# Shaping a nanobody against phosphoglycolate phosphatase

The target is phosphoglycolate phosphatase from a Rhodospirillaceae bacterium. The site is a mostly helical surface that mixes nonpolar and charged side chains.

Target sequence: MIWITWTILVGNNLKRPPAVLFDWDDTLIDNWESIHSALNKTLTAMGHETWPIERTRKQVRQSMRNSFPQLFGDKWETAADIFYDHIKADHLQTLKRLPHAREILVTLNDFGLPVGIVSNKTGYLLRAEVAYLGWDNFFTAIVGAGDAAQDKPEPDPIYLCLNGSGIDSNESGWPHVWFVGDAPSDLECANKAGVTSVLLCKKPYPVEEFGDLEPKIHVENLKSLESLFMNLKQTLLN

Starting nanobody, 112 residues: EVQLVESGGGLVQAGGSLRLSCVASGITIGNGPHAWYRQPPGNERDWVATIEGKNTVYADSVKGRFTVSRDNAKNTLYLQMNSLEPEDTATYYCWDFQNQIWGQGTLVTVSS

Predicted complex (target, then binder):
Amino acid sequence: MIWITWTILVGNNLKRPPAVLFDWDDTLIDNWESIHSALNKTLTAMGHETWPIERTRKQVRQSMRNSFPQLFGDKWETAADIFYDHIKADHLQTLKRLPHAREILVTLNDFGLPVGIVSNKTGYLLRAEVAYLGWDNFFTAIVGAGDAAQDKPEPDPIYLCLNGSGIDSNESGWPHVWFVGDAPSDLECANKAGVTSVLLCKKPYPVEEFGDLEPKIHVENLKSLESLFMNLKQTLLN
Amino acid sequence: EVQLVESGGGLVQAGGSLRLSCVASGITIGNGPHAWYRQPPGNERDWVATIEGKNTVYADSVKGRFTVSRDNAKNTLYLQMNSLEPEDTATYYCWDFQNQIWGQGTLVTVSS
Repeated sequence: MIWITWTILVGNNLKRPPAVLFDWDDTLIDNWESIHSALNKTLTAMGHETWPIERTRKQVRQSMRNSFPQLFGDKWETAADIFYDHIKADHLQTLKRLPHAREILVTLNDFGLPVGIVSNKTGYLLRAEVAYLGWDNFFTAIVGAGDAAQDKPEPDPIYLCLNGSGIDSNESGWPHVWFVGDAPSDLECANKAGVTSVLLCKKPYPVEEFGDLEPKIHVENLKSLESLFMNLKQTLLN
Repeated sequence: EVQLVESGGGLVQAGGSLRLSCVASGITIGNGPHAWYRQPPGNERDWVATIEGKNTVYADSVKGRFTVSRDNAKNTLYLQMNSLEPEDTATYYCWDFQNQIWGQGTLVTVSS
């Protein structure tokens, strides 16, 4: 039996979004192997104890420019250089698509929807990964760390995706855009930007991890998200 | 209005070299993100390299043989291809991430 969690915050008459924005890591792709390896090599080089992968997945949620100063103090730029040297060497070799990721992108494109990425992955690495997968034509905006004035959880990257999209920032436009992510920073970013937060998480809503960050929509996986989208009967194009 | 035009393709012997150009009009290439792709005959388009500012990333199949660069004075991207192999035969395209446009392509044929 598949356990499906519908949105607990959706009112009546939920409509198809005018655009869908996605996080990258743990939402469309999995590349924690290379992130974890590069981080542990950096930690070792900087004289710190290495981390188990569970700690990396939990604590590496901010962009590097926001997280490395806390980890490495005054030497954080040296640590960043070491990390970039390692991650750039092999991040494409370990890159994996999450189940149903390409399929949902095809579906959204077939409906003519603008689709974007909002990620705390460094922008040029993000764009290289998109290009490597051959997914460029799926996305009208690809926003990584360093592209906007601030990174998630600040709303700036969402603004950067939506400016020039033709979607009004008023009540009829941006509030109906979906931002799909897996982490508290994604929910906070969506809330600050005034878009619809979509949590992608297999567990029931994890109050311990997310606290007061209640998603507007909660689904277990991308297949369930696609099913929700397909069942919404409002057309954006007629 | 905004256009990318590739040139410099042709027939070359295996082991040879070729330099492709991609001239932009209606936009300034600047430090913005761009990519080279190739489409082998009868196949899907494959990524070759990206350039953004001083950062370059290459597909494994071309690392050490191909170099992407740009000349902002000429508003042009380049792809220097060395040690060419028959498997490099394809139509080569440039891509602008910000404007979401492709060039029309230039054919490279590498004969054995």

None of these binders was made or assayed; all structures and outcomes are computed. Numbering is sequential along each chain, with no antibody scheme. Residues belong to the binder unless marked as the target's. Each round mutates the current lead, the best design so far, and only improvements carry forward.

## The loops around target Tyr124 and Arg127

Problem 1. Asn55 in CDR2 rests on target Tyr124, and Phe97 in CDR3 on target Arg127 and Ile142. In which direction does N55L + F97W push binding?

Solution. Sharply downward, by prediction. No reliable binding arrangement emerges, and neither mutation can be blamed alone.

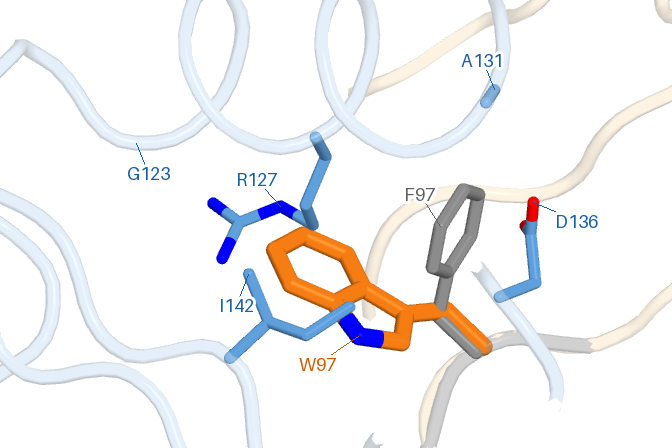
F97W near target Arg127 and Ile142, with the old side chain gray, the new one orange and target residues blue. Each close-up shows one of several predicted models, with close polar atoms joined by dashes; the text counts only contacts that most of the models share.

Problem 2. Glu52 in CDR2 touches target Tyr124 and forms a salt bridge with target Arg127, but lies near target Asp147. Briefly: E52D and binding?

Solution. Improves it, in the model, giving a new lead. Asp52 keeps both contacts, and its shorter side chain probably eases repulsion from target Asp147.

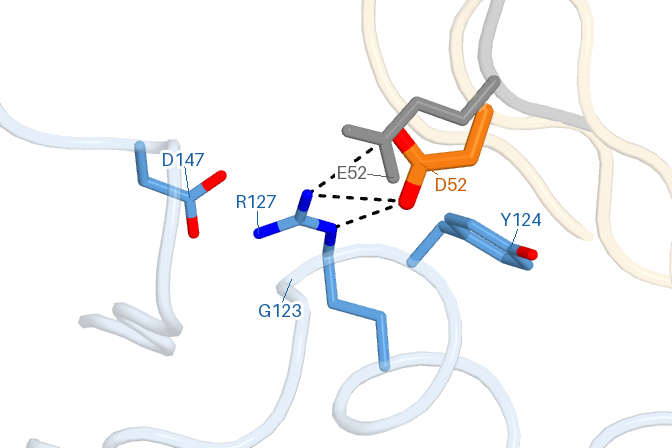
E52D with target Tyr124, Arg127 and Asp147.

Problem 3. In CDR2, Thr50 grazes target Ala128 and Ala131, Asn55 meets target Tyr124, and Val57 lies against target Tyr124 and Ala128. Would T50I + N55H + V57D tighten or loosen the grip?

Solution. Tighten it, as computed, so all three carry forward. Ile50 packs against target Arg127 and Ala128, His55 stays on target Tyr124, and Asp57 makes only glancing contact. The added nonpolar packing may help, but no mutation is isolated.

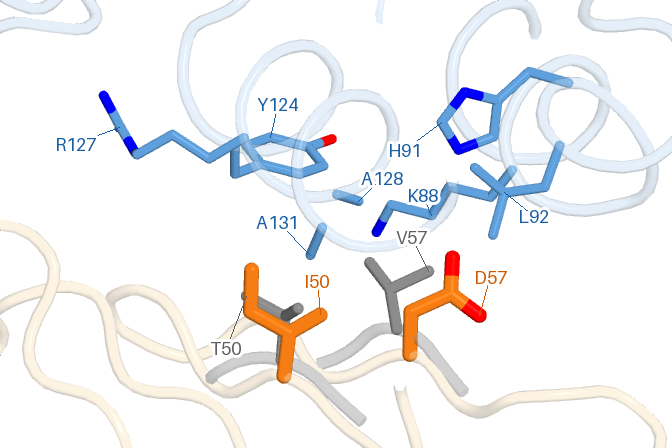
V57D and T50I near target Leu92, Arg127 and Ala128.

Problem 4. Asn99 in CDR3 has no lasting contact with the target. Does N99R strengthen or weaken the complex?

Solution. Neither: predicted binding is about the same, and the current lead stays. Arg99 also finds no steady partner.

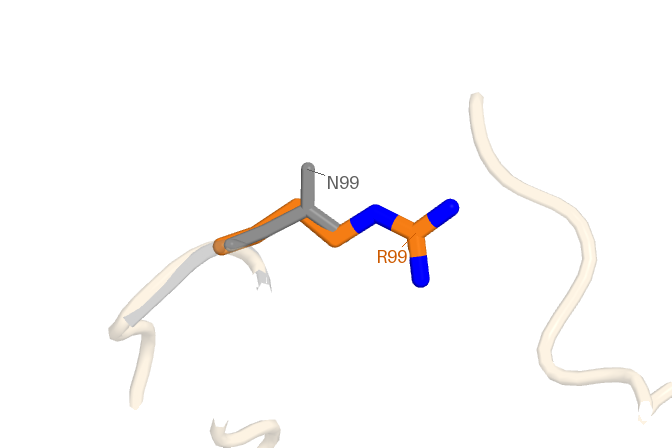
N99R, with no target residue close enough to draw.

Problem 5. Pro33 in CDR1 leans on target Arg127. In which direction does P33G push binding?

Solution. Downward, in the model. Gly33 loses the contact, and trading a rigid ring for glycine may also slacken the loop.

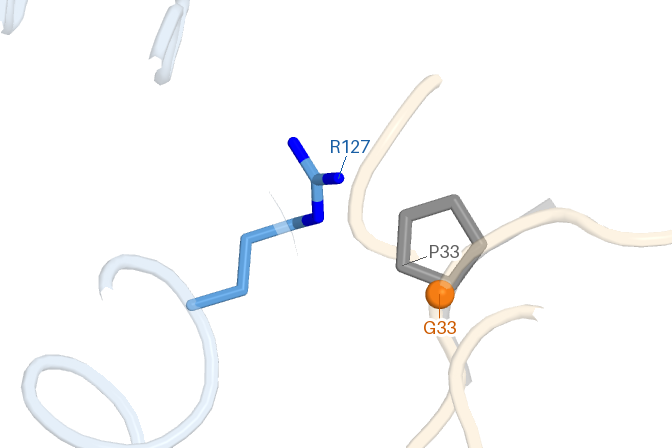
P33G beside target Arg127.

Problem 6. Ile50, Asp52 and Phe97 all touch target Arg127, Asp52 through its salt bridge. What does I50L + D52S + F97Y do to binding?

Solution. Impairs it greatly, by prediction, leaving no trustworthy placement. Losing the negative charge is one plausible cause among three changes.

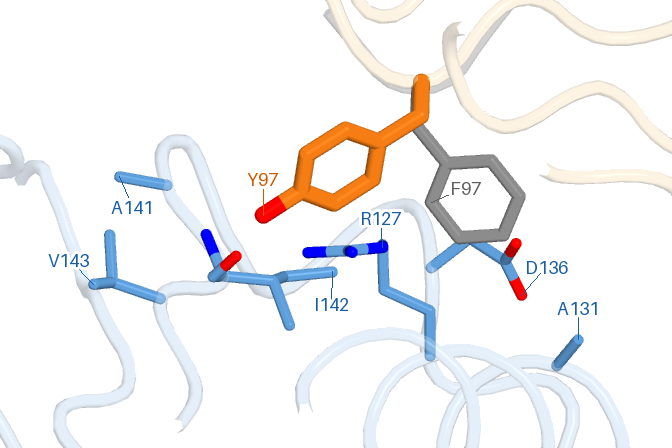
F97Y with target Arg127, Asp136 and Ile142.

Problem 7. His55 sits against target Tyr124. Would H55R tighten or loosen the grip?

Solution. Loosen it severely, as computed. The binder's position becomes uncertain, so contacts offer no explanation, though a long cation may be unwelcome near target Lys88.

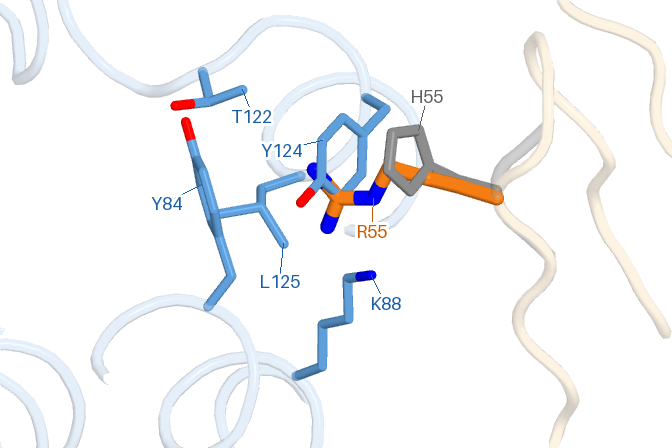
H55R near target Lys88 and Tyr124.

## CDR3 and target Asp136

Problem 8. Trp95 in CDR3 packs against and hydrogen-bonds to target Asp136, while Asn99 has no steady partner. Does W95K + N99R strengthen or weaken the complex?

Solution. Strengthens it, by prediction, and both mutations join the current lead. Lys95 forms a salt bridge with target Asp136 and a hydrogen bond with target Asn137.

Elsewhere, Asp57 settles on target Ala128, Tyr37 loses a hydrogen bond to the backbone of target Ala131, and Gln100 leaves target Thr140. Arg99 remains unengaged and changes little alone in round 4, so the new charge pair probably supplies the gain.

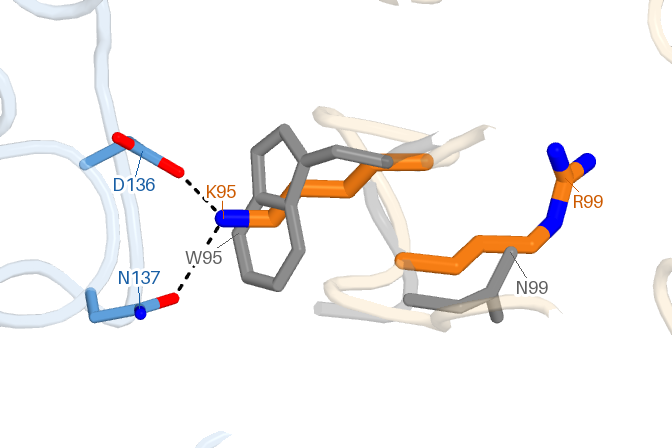
W95K + N99R, shown with target Asp136 and Asn137.

Problem 9. Phe97 now nestles among target Arg127, Ala131, Asp136 and Ile142. In which direction does F97H push binding?

Solution. Steeply downward, in the model, with no dependable complex. Histidine is aromatic too, but perhaps too small and polar for this patch.

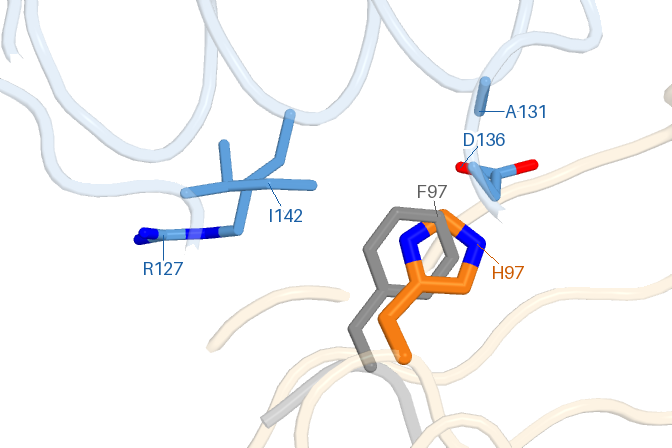
F97H among target Arg127, Ala131, Asp136 and Ile142.

## The surface around target Leu92 and Ala128

Problem 10. Asp57 rests on target Ala128. Briefly: D57S and binding?

Solution. Improves it, as computed, and this becomes the current lead. Ser57 only brushes target Leu92 and Ala128, while His55 gains a hydrogen bond to target Lys88. A small neutral residue probably costs less than a carboxylate beside these nonpolar groups.

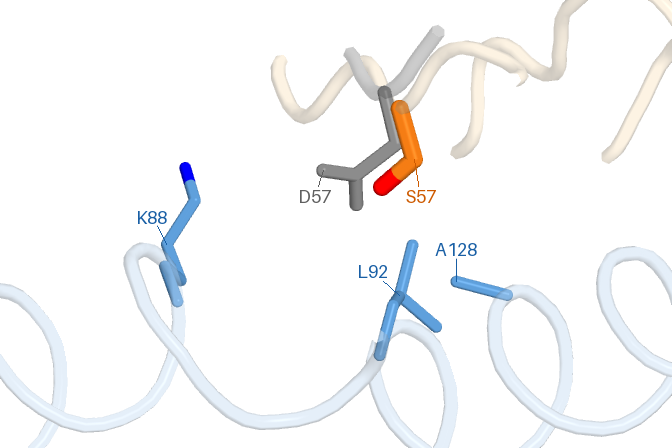
D57S with target Lys88, Leu92 and Ala128.

Problem 11. Tyr58 in CDR2 skims target Leu92, and Phe97 fills its patch by target Ile142. Would Y58G + F97S tighten or loosen the grip?

Solution. Loosen it greatly, by prediction. Gly58 still skims target Leu92, but Ser97 retains only faint contact with target Asp136, against which Tyr37 stops packing. The missing phenyl ring is the likelier cause, though glycine could also unsettle CDR2.

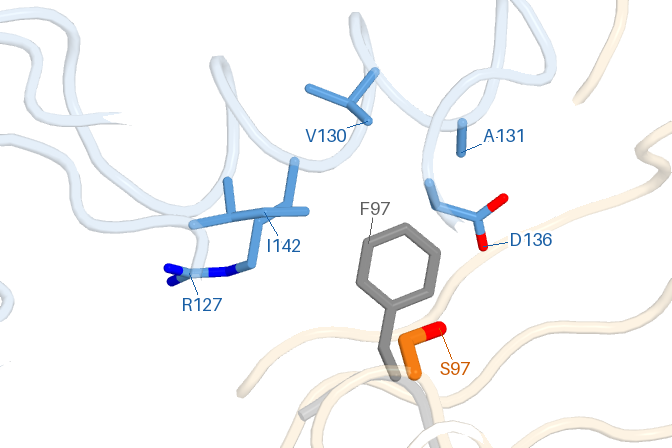
F97S near target Arg127, Asp136 and Ile142.

Problem 12. Ile50 presses on target Arg127 and Ala128. Does I50K strengthen or weaken the complex?

Solution. Weakens it drastically, in the model. The binder docks differently, and Lys50 has no stable contact. Its positive charge probably suits neither the nonpolar spot nor nearby target Arg127.

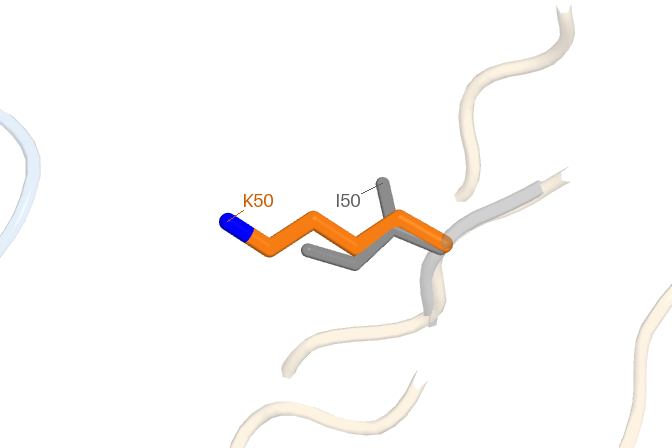
I50K, with no target residue within drawing distance.

## Where CDR2 and CDR3 flank target Arg127

Problem 13. Ile50, Asp52 and Phe97 surround target Arg127, also touching target Ala128, Tyr124 and Ile142, respectively. In which direction does I50F + D52Y + F97M push binding?

Solution. Far downward, as computed, with no credible docking. Tyrosine cannot supply the salt bridge, and two new rings may crowd CDR2, but the effects cannot be separated.

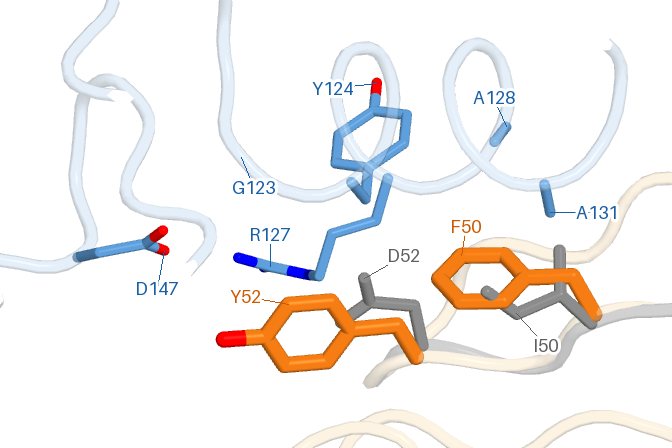
D52Y and I50F near target Tyr124, Arg127 and Ala128.

Problem 14. His55 contacts target Lys88 and Tyr124, Tyr58 grazes target Leu92, and Lys95 bonds with target Asp136 and Asn137. What does H55F + Y58R + K95F do to binding?

Solution. Impairs it heavily, by prediction. Phe55 lies against target Lys88, Tyr124, Leu125 and Ala128 without a hydrogen bond, Arg58 finds no partner, and Phe95 merely rests on target Asp136.

Trp102 gains a hydrogen bond to target Asn137, while Phe97 slips off target Ala131. The added nonpolar contact seems a poor trade for the lost polar bonds.

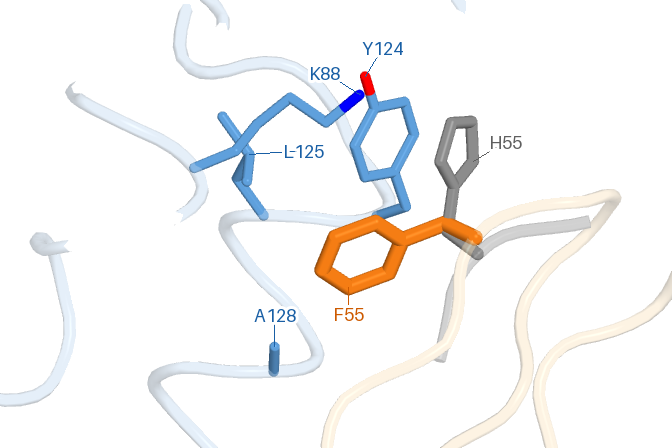
H55F with target Lys88, Tyr124, Leu125 and Ala128.

Problem 15. Phe97 covers target Arg127, Ala131, Asp136 and Ile142. Would F97K tighten or loosen the grip?

Solution. Loosen it greatly, in the model. Lys97 hydrogen-bonds to the backbone of target Arg127 and pairs with target Asp136, but Lys95 loses its own salt bridge there. The ring's packing is apparently given up just to move a charge pair.

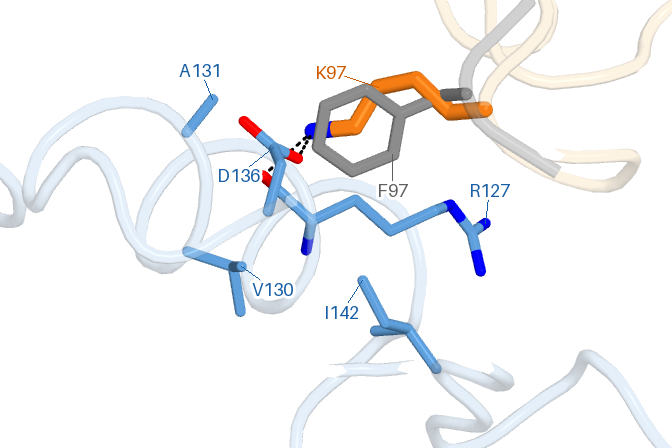
F97K beside target Arg127 and Asp136.

Problem 16. Phe97 occupies that same patch in the current lead. Does F97M strengthen or weaken the complex?

Solution. Weakens it, as computed, though less than histidine or lysine does. Met97 reaches the same target residues only lightly, suggesting that a flexible nonpolar chain partly substitutes for a flat ring.

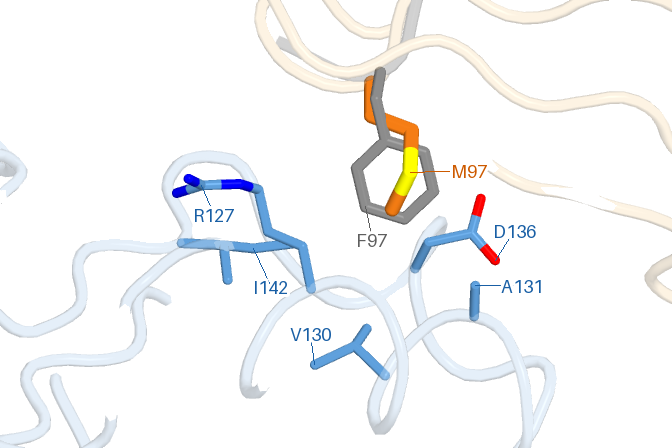
F97M among target Arg127, Ala131, Asp136 and Ile142.

Problem 17. Asp52 touches target Tyr124 and pairs with target Arg127. In which direction does D52A push binding?

Solution. Sharply downward, by prediction, and the binder cannot be placed reliably. This single mutation suggests that the salt bridge is an anchor.

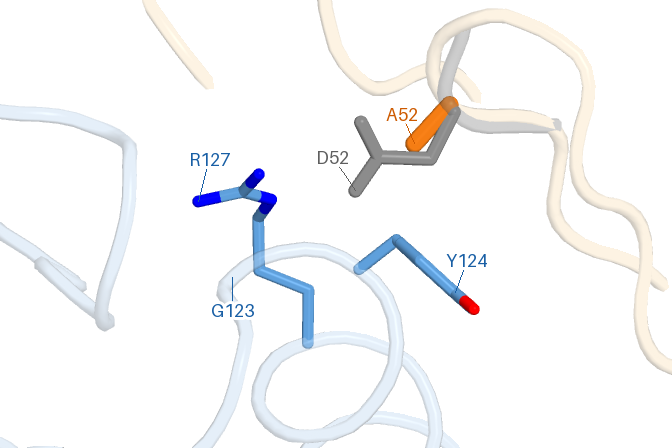
D52A with target Gly123, Tyr124 and Arg127.

## The whole interface

The best design comes from round 10 and carries T50I + E52D + N55H + V57S + W95K + N99R. It is predicted to bind far better than the start, with a confidently modelled interface.

Final sequence: EVQLVESGGGLVQAGGSLRLSCVASGITIGNGPHAWYRQPPGNERDWVAIIDGKHTSYADSVKGRFTVSRDNAKNTLYLQMNSLEPEDTATYYCKDFQRQIWGQGTLVTVSS

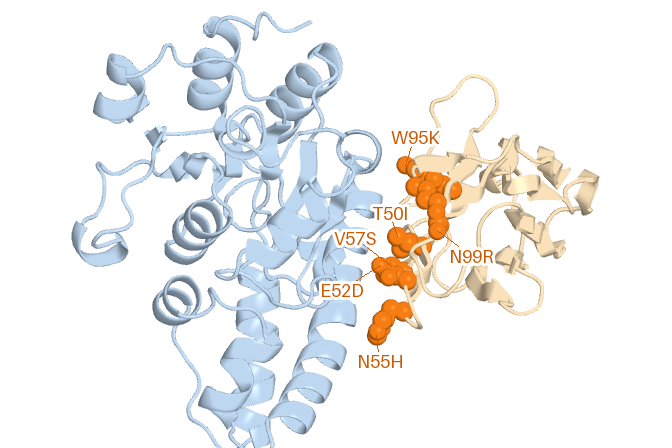
The final complex, with the target pale blue, the binder pale orange and side chains that differ from the start as orange spheres.

The predictions favor surrounding target Arg127 with proline at 33, a nonpolar isoleucine at 50, a short acid at 52 and phenylalanine at 97. They also favor lysine at 95 facing target Asp136 and Asn137, histidine at 55 by target Lys88 and Tyr124, and small, neutral serine over aspartate at 57. Tyr37, Trp47, Asp60 and Gln100 add contacts but are never varied, and position 99 appears to matter little.

The predictions argue against removing the acid at 52 or the ring at 33, and against placing a positive charge at 50, 55 or 97. Above all, they favor keeping Phe97, since every variant that replaces it is expected to bind worse.